Nanobody mutations at a helical site on a mycothiol-dependent enzyme

A lone tryptophan, carried on a loop, stood out among the mostly helical residues of the site examined here. The target was a maleylpyruvate isomerase family mycothiol-dependent enzyme from Intrasporangiaceae, or possibly one domain of it, and the binder was a 122-residue nanobody. Nothing was assayed: every structure was predicted, and every outcome came from a model's scoring of the interface.

Target sequence: MPDLGLLKRHTELLLGSARELTDTSAPSLCTGWSRGHVLTHIARNADGMAALCRSALEGTGETMYRSDESRDSDIEAGAHRPVTALVDDLATSAAVLDPLLTRLGPEHADLTVERTPGGHRFRVGDLIGLRLREVVYHHVDLATAFTFADVEADLVAAFLNDEYLRLGAEPGHAARAADLLWRARGIRD

Starting nanobody: QVQLQESGGGLVQPGGSLTLSCAASGYTLNSMAYGWFRQAPGKENEGVAAIFVKGDITTYADSVKGRFTISRDNAKDTVYLRMNSLKPEDTAIYYCASLRVDDDTKLLIDYWGQGTQVTVSS

Co-folded model of the target and the binder:
Amino acid sequence: MPDLGLLKRHTELLLGSARELTDTSAPSLCTGWSRGHVLTHIARNADGMAALCRSALEGTGETMYRSDESRDSDIEAGAHRPVTALVDDLATSAAVLDPLLTRLGPEHADLTVERTPGGHRFRVGDLIGLRLREVVYHHVDLATAFTFADVEADLVAAFLNDEYLRLGAEPGHAARAADLLWRARGIRD
Amino acid sequence: QVQLQESGGGLVQPGGSLTLSCAASGYTLNSMAYGWFRQAPGKENEGVAAIFVKGDITTYADSVKGRFTISRDNAKDTVYLRMNSLKPEDTAIYYCASLRVDDDTKLLIDYWGQGTQVTVSS
């Protein structure tokens, strides 16, 4: 049941935690990323979501990211900035995204947009929920006092349920992934 | 490395109960959740229940909601699936899996157990 109100609330909670960080070079819970990497990613994800909104609203053909390499490069390029710059970027990028999400209506919901050119496709009707998941999950990744226990229980259950049941329910893919994991485990033995 | 070992499967009559255990070691890896999947003969693999390691937040497939309960014991590094009111359609090999979330917030199966057979026969 994600909506713009929940997204605004969780964006404000994230900004509150980020403003209080004293060491943005500290590791996050996202393997290989510092807190600075996490904050930079959340801002660049807002830019990518805004690009997808423009594709749906204006037909621009923009993808979320130009490539996985450029996504990773942009995150690295921004990750070492002082906390004030990281927070300003987070706030500014969210403020650009919010009105674009507000303009999406039922007539856009079944349109599809791309993560990268020719890559994974998203339904436009799912974008608010996808952004909310990014904000909530990466807020936890900052390794502050905020945890999943601070998130609305039915929201966290919906996030987990959606991904977990999709993973298990995909015809052939879940069985094929499970088979590959069993073979990889056997090789490790 | 996470190592997963299931136990507790067996043969049970309809309406009966079983509790599956999944002993997990190496929980210092970046596992966000543990889950149970099942695969019945001739059917696709399906997710049954999952539990987040932080906050003990749980989710269930609709087909098992109200009958199955997932839980964990942090002191023993063990995840449990308590199965009540078992039906013949619950017959399957049950697998424990560790789950992680990547930097795109996608849920992935990280490690996978060997499986334990549950048979519900009238």

Residues were numbered sequentially along each chain, without an antibody numbering scheme. All mutations were in the nanobody, and each mutant was made from and compared with the parent, meaning the best design up to that point. The model could not place the starting nanobody on the target with confidence.

1. L107→W ranked worse than the starting design. The mutation exchanged a CDR3 leucine for a larger, aromatic side chain. Neither version had a reliable binding mode, so there were no contacts to explain the difference, and the leucine was kept.

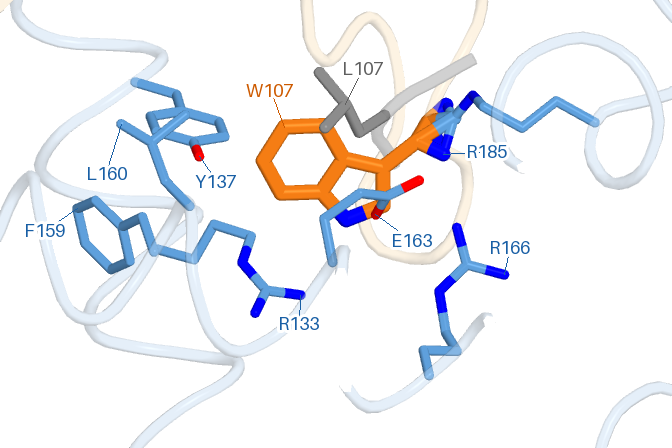
L107→W is shown among target residues including Y137, L160, E163 and R166, with the old side chain in gray, the new one in orange and the target's residues in blue. In every panel, a dashed line is a polar contact in that particular model; a bond that most other predictions lack is treated as absent in the text.

2. T105→S was predicted to be helpful, and this mutant became the parent. With threonine at this CDR3 position the complex had been uncertain; with serine it was well defined. The serine lay against the target's R133 and E134 and formed a hydrogen bond with its H138. Both side chains carry a hydroxyl, but threonine has an extra methyl group close to the backbone, which suggested that this polar spot had room for only a very small residue.

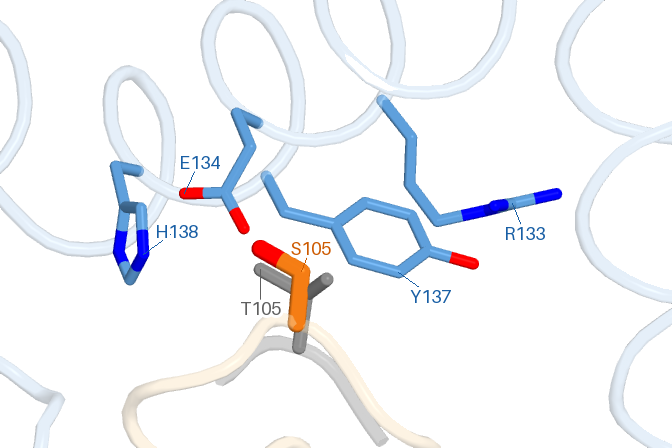
T105→S is shown with target residues R133, E134, Y137 and H138.

3. D104→L + L108→Y was far inferior by the score and was discarded. In the parent, D104 of CDR3 formed salt bridges with the target's R71 and R115, while the neighbouring L108 only grazed the target's L167. The mutant could not be docked with confidence. Leucine offers arginine no countercharge, so the loss of the salt bridges was a plausible cause, although the tyrosine may have contributed.

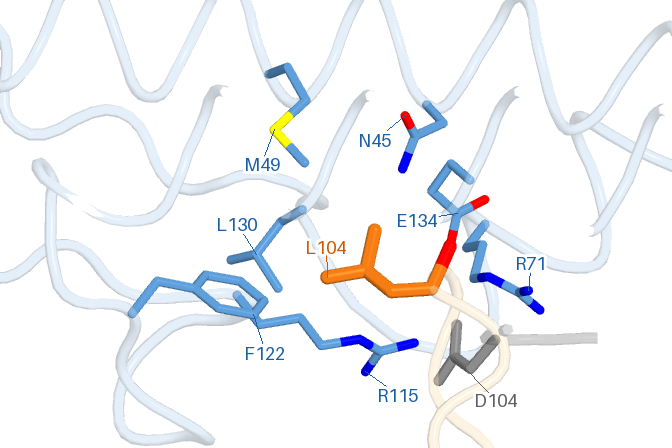
D104→L is shown with target residues including R71, R115 and E134.

4. R100→T was less likely to bind, by the model, and was not retained. The CDR3 arginine had no consistent partner on the target, yet its replacement left the nanobody without a dependable placement. The contacts did not account for this. An effect on the shape or overall charge of the loop was possible.

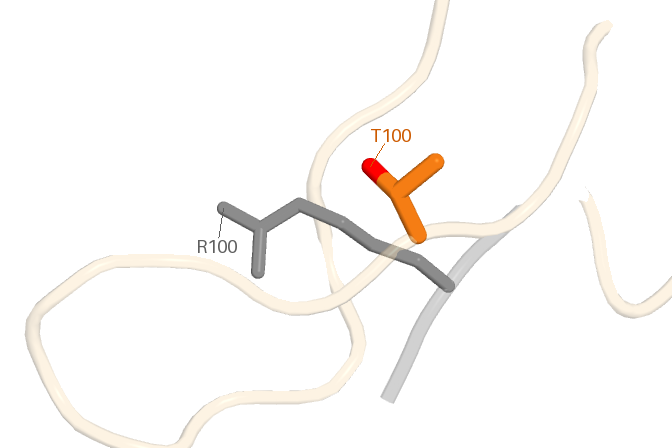
R100→T is shown on the earlier design's pose, with no target residue near enough to be drawn.

5. G35→T was predicted to be harmful, and the glycine stayed. This CDR1 residue made only marginal contact with the target's Y164, and the threonine mutant had no clear binding mode. Because glycine lacks a side chain, a branched replacement may have taken up space needed by the tyrosine or by the nanobody's own residues.

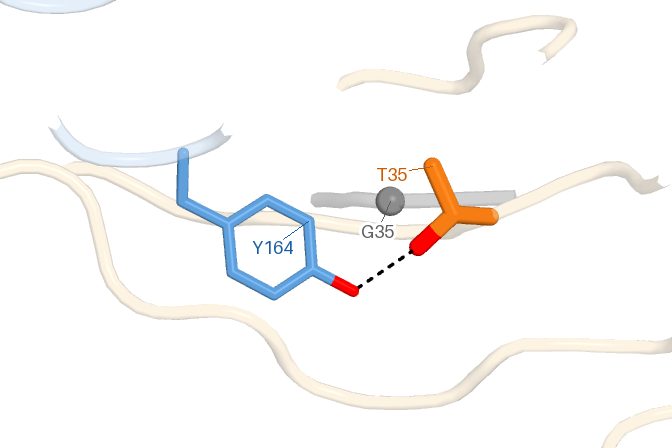
G35→T is shown beside the target's Y164.

6. V101→I + D103→E + D104→E ranked worse, leaving the parent in place. Within the parent's CDR3, V101 rested on the target's Y137. D103 lay against the target's tryptophan, W33, and held its R71 through both a salt bridge and a backbone hydrogen bond, while D104 paired with R71 and R115. Each mutation added one carbon and preserved charge, but the model no longer settled on a complex. The longer glutamates may have been poorly positioned for the arginines, though none of the three mutations could be singled out.

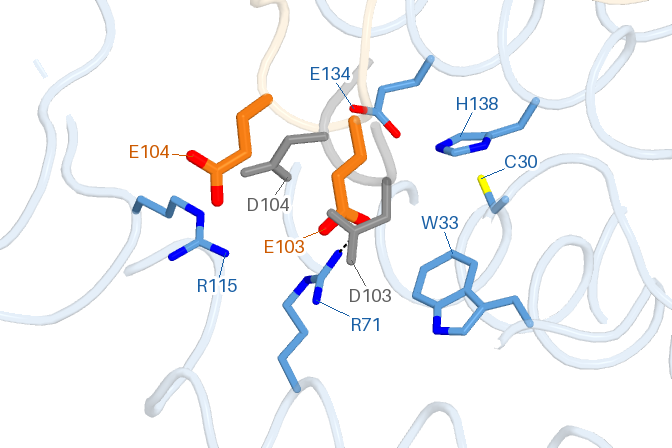
D103→E + D104→E is shown with target residues including W33, R71, R115 and E134.

7. F52→S + I57→T + S105→E was much less likely to bind, by the model, and was dropped. In the parent's CDR2, F52 sat on a hydrophobic patch formed by the target's F148, V156 and L160, and I57 also touched V156. Serine and threonine would cover such a surface poorly. The third mutation replaced the small S105, hydrogen-bonded to the target's H138, with a long acid beside the target's E134. Any of these changes could have caused the accompanying loss of a defined binding mode.

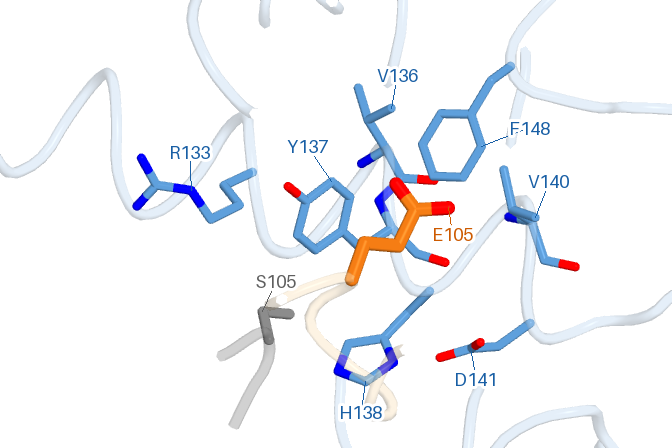
S105→E is shown on the earlier design's pose with target residues including R133, Y137, H138 and D141.

8. S105→Y ranked far worse, so serine was retained. The parent's contacts with the target's R133, E134 and H138 gave way to an uncertain complex. Tyrosine also has a hydroxyl, but holds it at the far end of a bulky ring. Taken with the threonine result, this single mutation suggested that the position needed its hydroxyl on the smallest possible side chain.

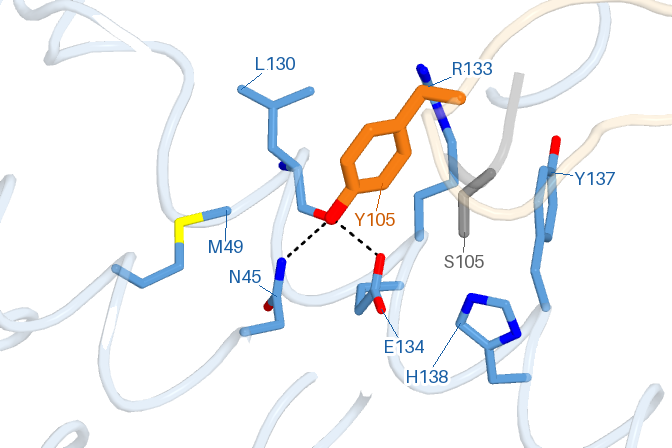
S105→Y is shown with target residues including R133, E134, Y137 and H138.

9. L107→K was inferior by the score and went no further. The parent's L107 leaned on the target's E163 and made a backbone hydrogen bond with it. Lysine might have been expected to pair with that glutamate, but no reliable complex emerged. The target's R166 and L160 were also nearby, and a positive, less hydrophobic side chain may have suited these mixed surroundings poorly.

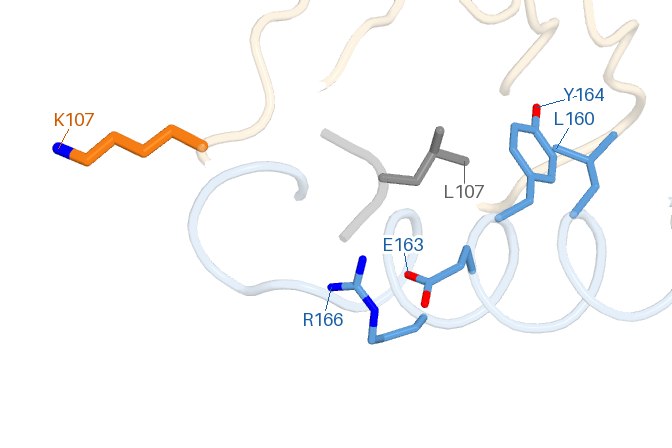
L107→K is shown on the earlier design's pose with target residues L160, E163, Y164 and R166.

10. D104→G was predicted to be harmful and was rejected. Glycine removed the carboxylate that had bridged the target's R71 and R115, and the nanobody's placement became uncertain. Unlike mutants 3 and 6, this one changed position 104 alone, so it showed that the aspartate itself mattered to the model. Lost charge pairing was the simplest reading, with added loop flexibility a possible further cost.

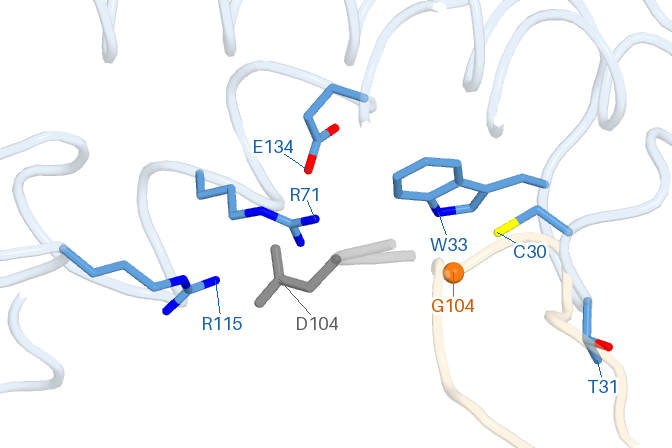
D104→G is shown on the earlier design's pose with target residues including R71, R115 and E134.

11. A50→P + F52→M was superior by the score and became the new parent. Both CDR2 positions kept their partners: proline, like alanine, lay on the target's L160 and Y164, and methionine, like phenylalanine, covered its F148, V156 and L160. The nanobody's T59 also gained a contact with the target's N161. Proline adds nonpolar surface and restrains the backbone, while methionine is hydrophobic but flexible, so the pair may have fitted the same patch more closely. Their separate contributions were unknown.

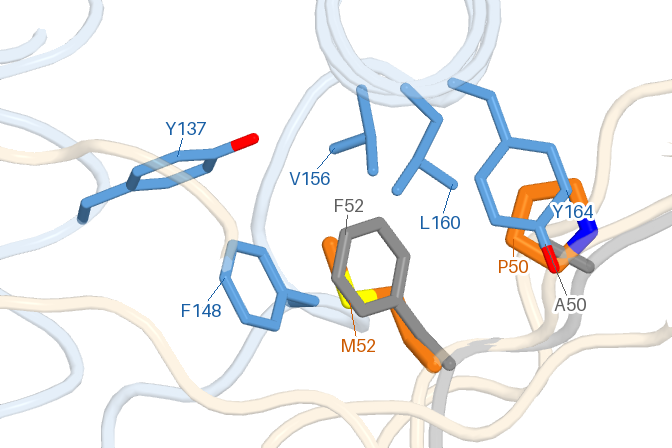
A50→P + F52→M is shown with target residues Y137, F148, V156, L160 and Y164.

12. R100→T, repeated on the new parent, ranked worse and was not adopted. Here the arginine brushed the target's T31, whereas threonine made no lasting contact. The complex remained defined, but the nanobody's M32 lost its contact with the target's V140. R100 had now been preferred in two backgrounds despite touching little, which pointed to an indirect role, perhaps in positioning nearby residues.

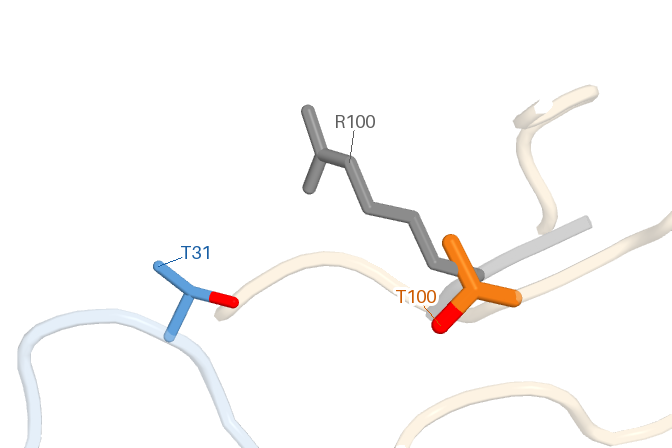
R100→T is shown near the target's T31.

13. N30→L + L99→F + S105→D was predicted to be very harmful, and the parent stood. N30 of CDR1 had touched and hydrogen-bonded to the target's T31, and L99 of CDR3 had rested on its Y164. S105 had made hydrogen bonds with the target's E134 and H138, as well as a backbone one with R133. The mutant had no trustworthy binding mode. Leucine lacked the asparagine's polar group, phenylalanine added bulk, and aspartate put a negative charge next to E134, but the blame could not be divided among them.

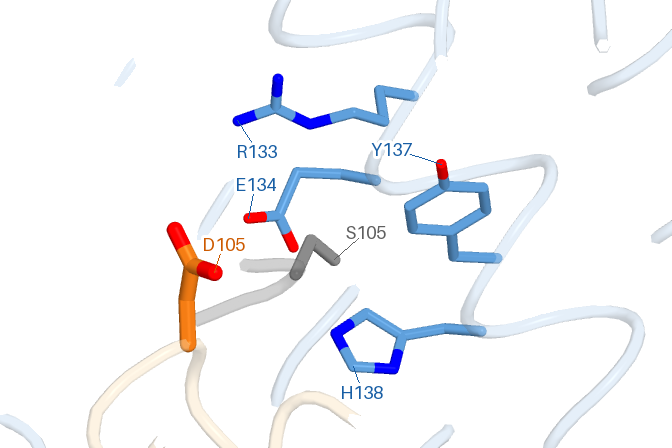
S105→D is shown on the earlier design's pose with target residues R133, E134, Y137 and H138.

14. T58→S + V101→I + L107→W was far more likely to bind, by the model, and all three mutations were carried forward. Position 58 in CDR2 stayed peripheral, exchanging a glancing contact with the target's A157 for one with L160. Isoleucine at 101 kept valine's contact with the target's Y137 and also reached F148. L107 had lain against the target's E163 and L167, with backbone hydrogen bonds to E163 and R166. Tryptophan kept the bond to R166, lay against Y137, L160 and E163, and formed a hydrogen bond with Y137. Elsewhere, the nanobody's N30 and M32 gained the target's L29, and its I57 gained A153. Its A49 and D103 lost backbone hydrogen bonds to the target's Y164 and H41, respectively, and its S105 no longer packed against E134. Fuller coverage around the target's Y137 was a plausible source of the gain, but no mutation was isolated. L107→W had ranked worse in mutant 1 and V101→I had been part of mutant 6, so their effects probably depended on the surrounding sequence.

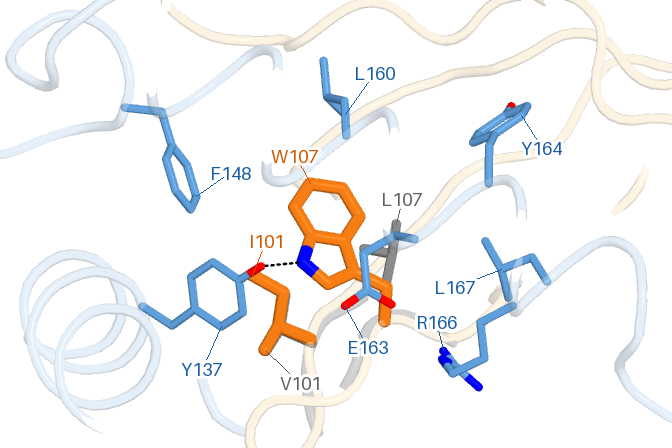
V101→I + L107→W is shown with target residues including Y137, F148, L160, E163 and R166.

15. P50→L + G55→T + D103→S ranked far worse and was set aside, although the complex stayed well defined. In CDR2, leucine kept proline's contacts with the target's L160 and Y164, and threonine lay against F148 and A149, where glycine had only skimmed A149. In CDR3, serine kept the contact with the target's W33 and the backbone hydrogen bond to R71. It gave up the salt bridge to R71, while also removing a negative charge close to the target's D72. The nanobody's G47 gained a backbone hydrogen bond to the target's Y164, and its T59 moved from A157 to that tyrosine. Its framework residues F37 and I93 lost the target's Y164 and A184, respectively. The missing salt bridge or a shift caused by bulkier CDR2 residues could have been responsible; the new contacts evidently did not compensate.

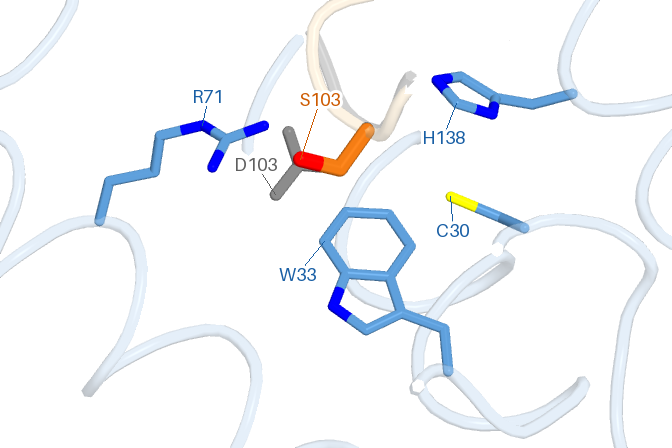
D103→S is shown with target residues C30, W33, R71 and H138.

The best design overall was mutant 14, which differed from the start by A50→P + F52→M + T58→S + V101→I + T105→S + L107→W. It ranked far better than the starting nanobody and had a confidently predicted interface.

Final nanobody: QVQLQESGGGLVQPGGSLTLSCAASGYTLNSMAYGWFRQAPGKENEGVAPIMVKGDISTYADSVKGRFTISRDNAKDTVYLRMNSLKPEDTAIYYCASLRIDDDSKWLIDYWGQGTQVTVSS

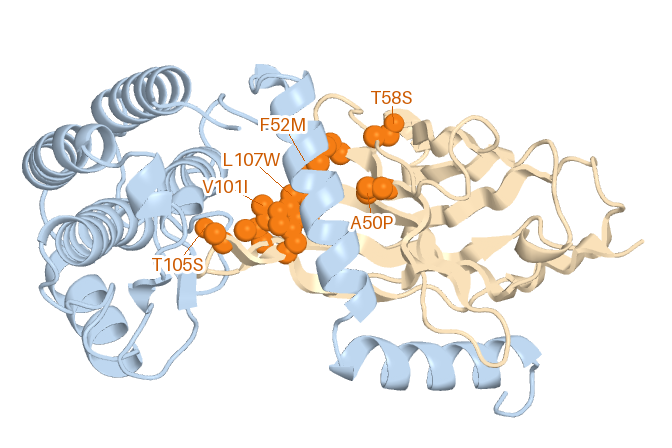
The whole final complex is shown with the target in pale blue, the binder in pale orange and the side chains that differ from the start as orange spheres.

The predictions favored a binder that combined a short polar stretch of CDR3 with broad hydrophobic coverage. In the polar stretch, they favored aspartate at binder position 104 to pair with the target's R71 and R115, and serine at 105 to hydrogen-bond with its E134 and H138. Both preferences were supported by single mutations. Aspartate at 103, against the target's W33 and R71, also appeared favorable, but was changed only alongside other residues.

On the nonpolar side, the best-scoring design placed proline at 50, methionine at 52 and isoleucine at 57 over the target surface that included F148, V156, L160 and Y164. It used isoleucine at 101 and tryptophan at 107 around the target's Y137, and leucine at 99 against Y164 and L167. The framework extended the modelled interface, with F37 on the target's Y164 and L167, and Q39, I93, Y95 and W112 along its H173 to A184 segment, although none of these was varied.

The predictions argued against removing the aspartate at binder position 104, enlarging S105, putting lysine at 107, or substituting threonine for G35 or R100, even though those two residues made little direct contact. More tentatively, because the evidence came from combined mutations, they disfavored longer acids at 103 and 104 and small polar residues at 52 and 57.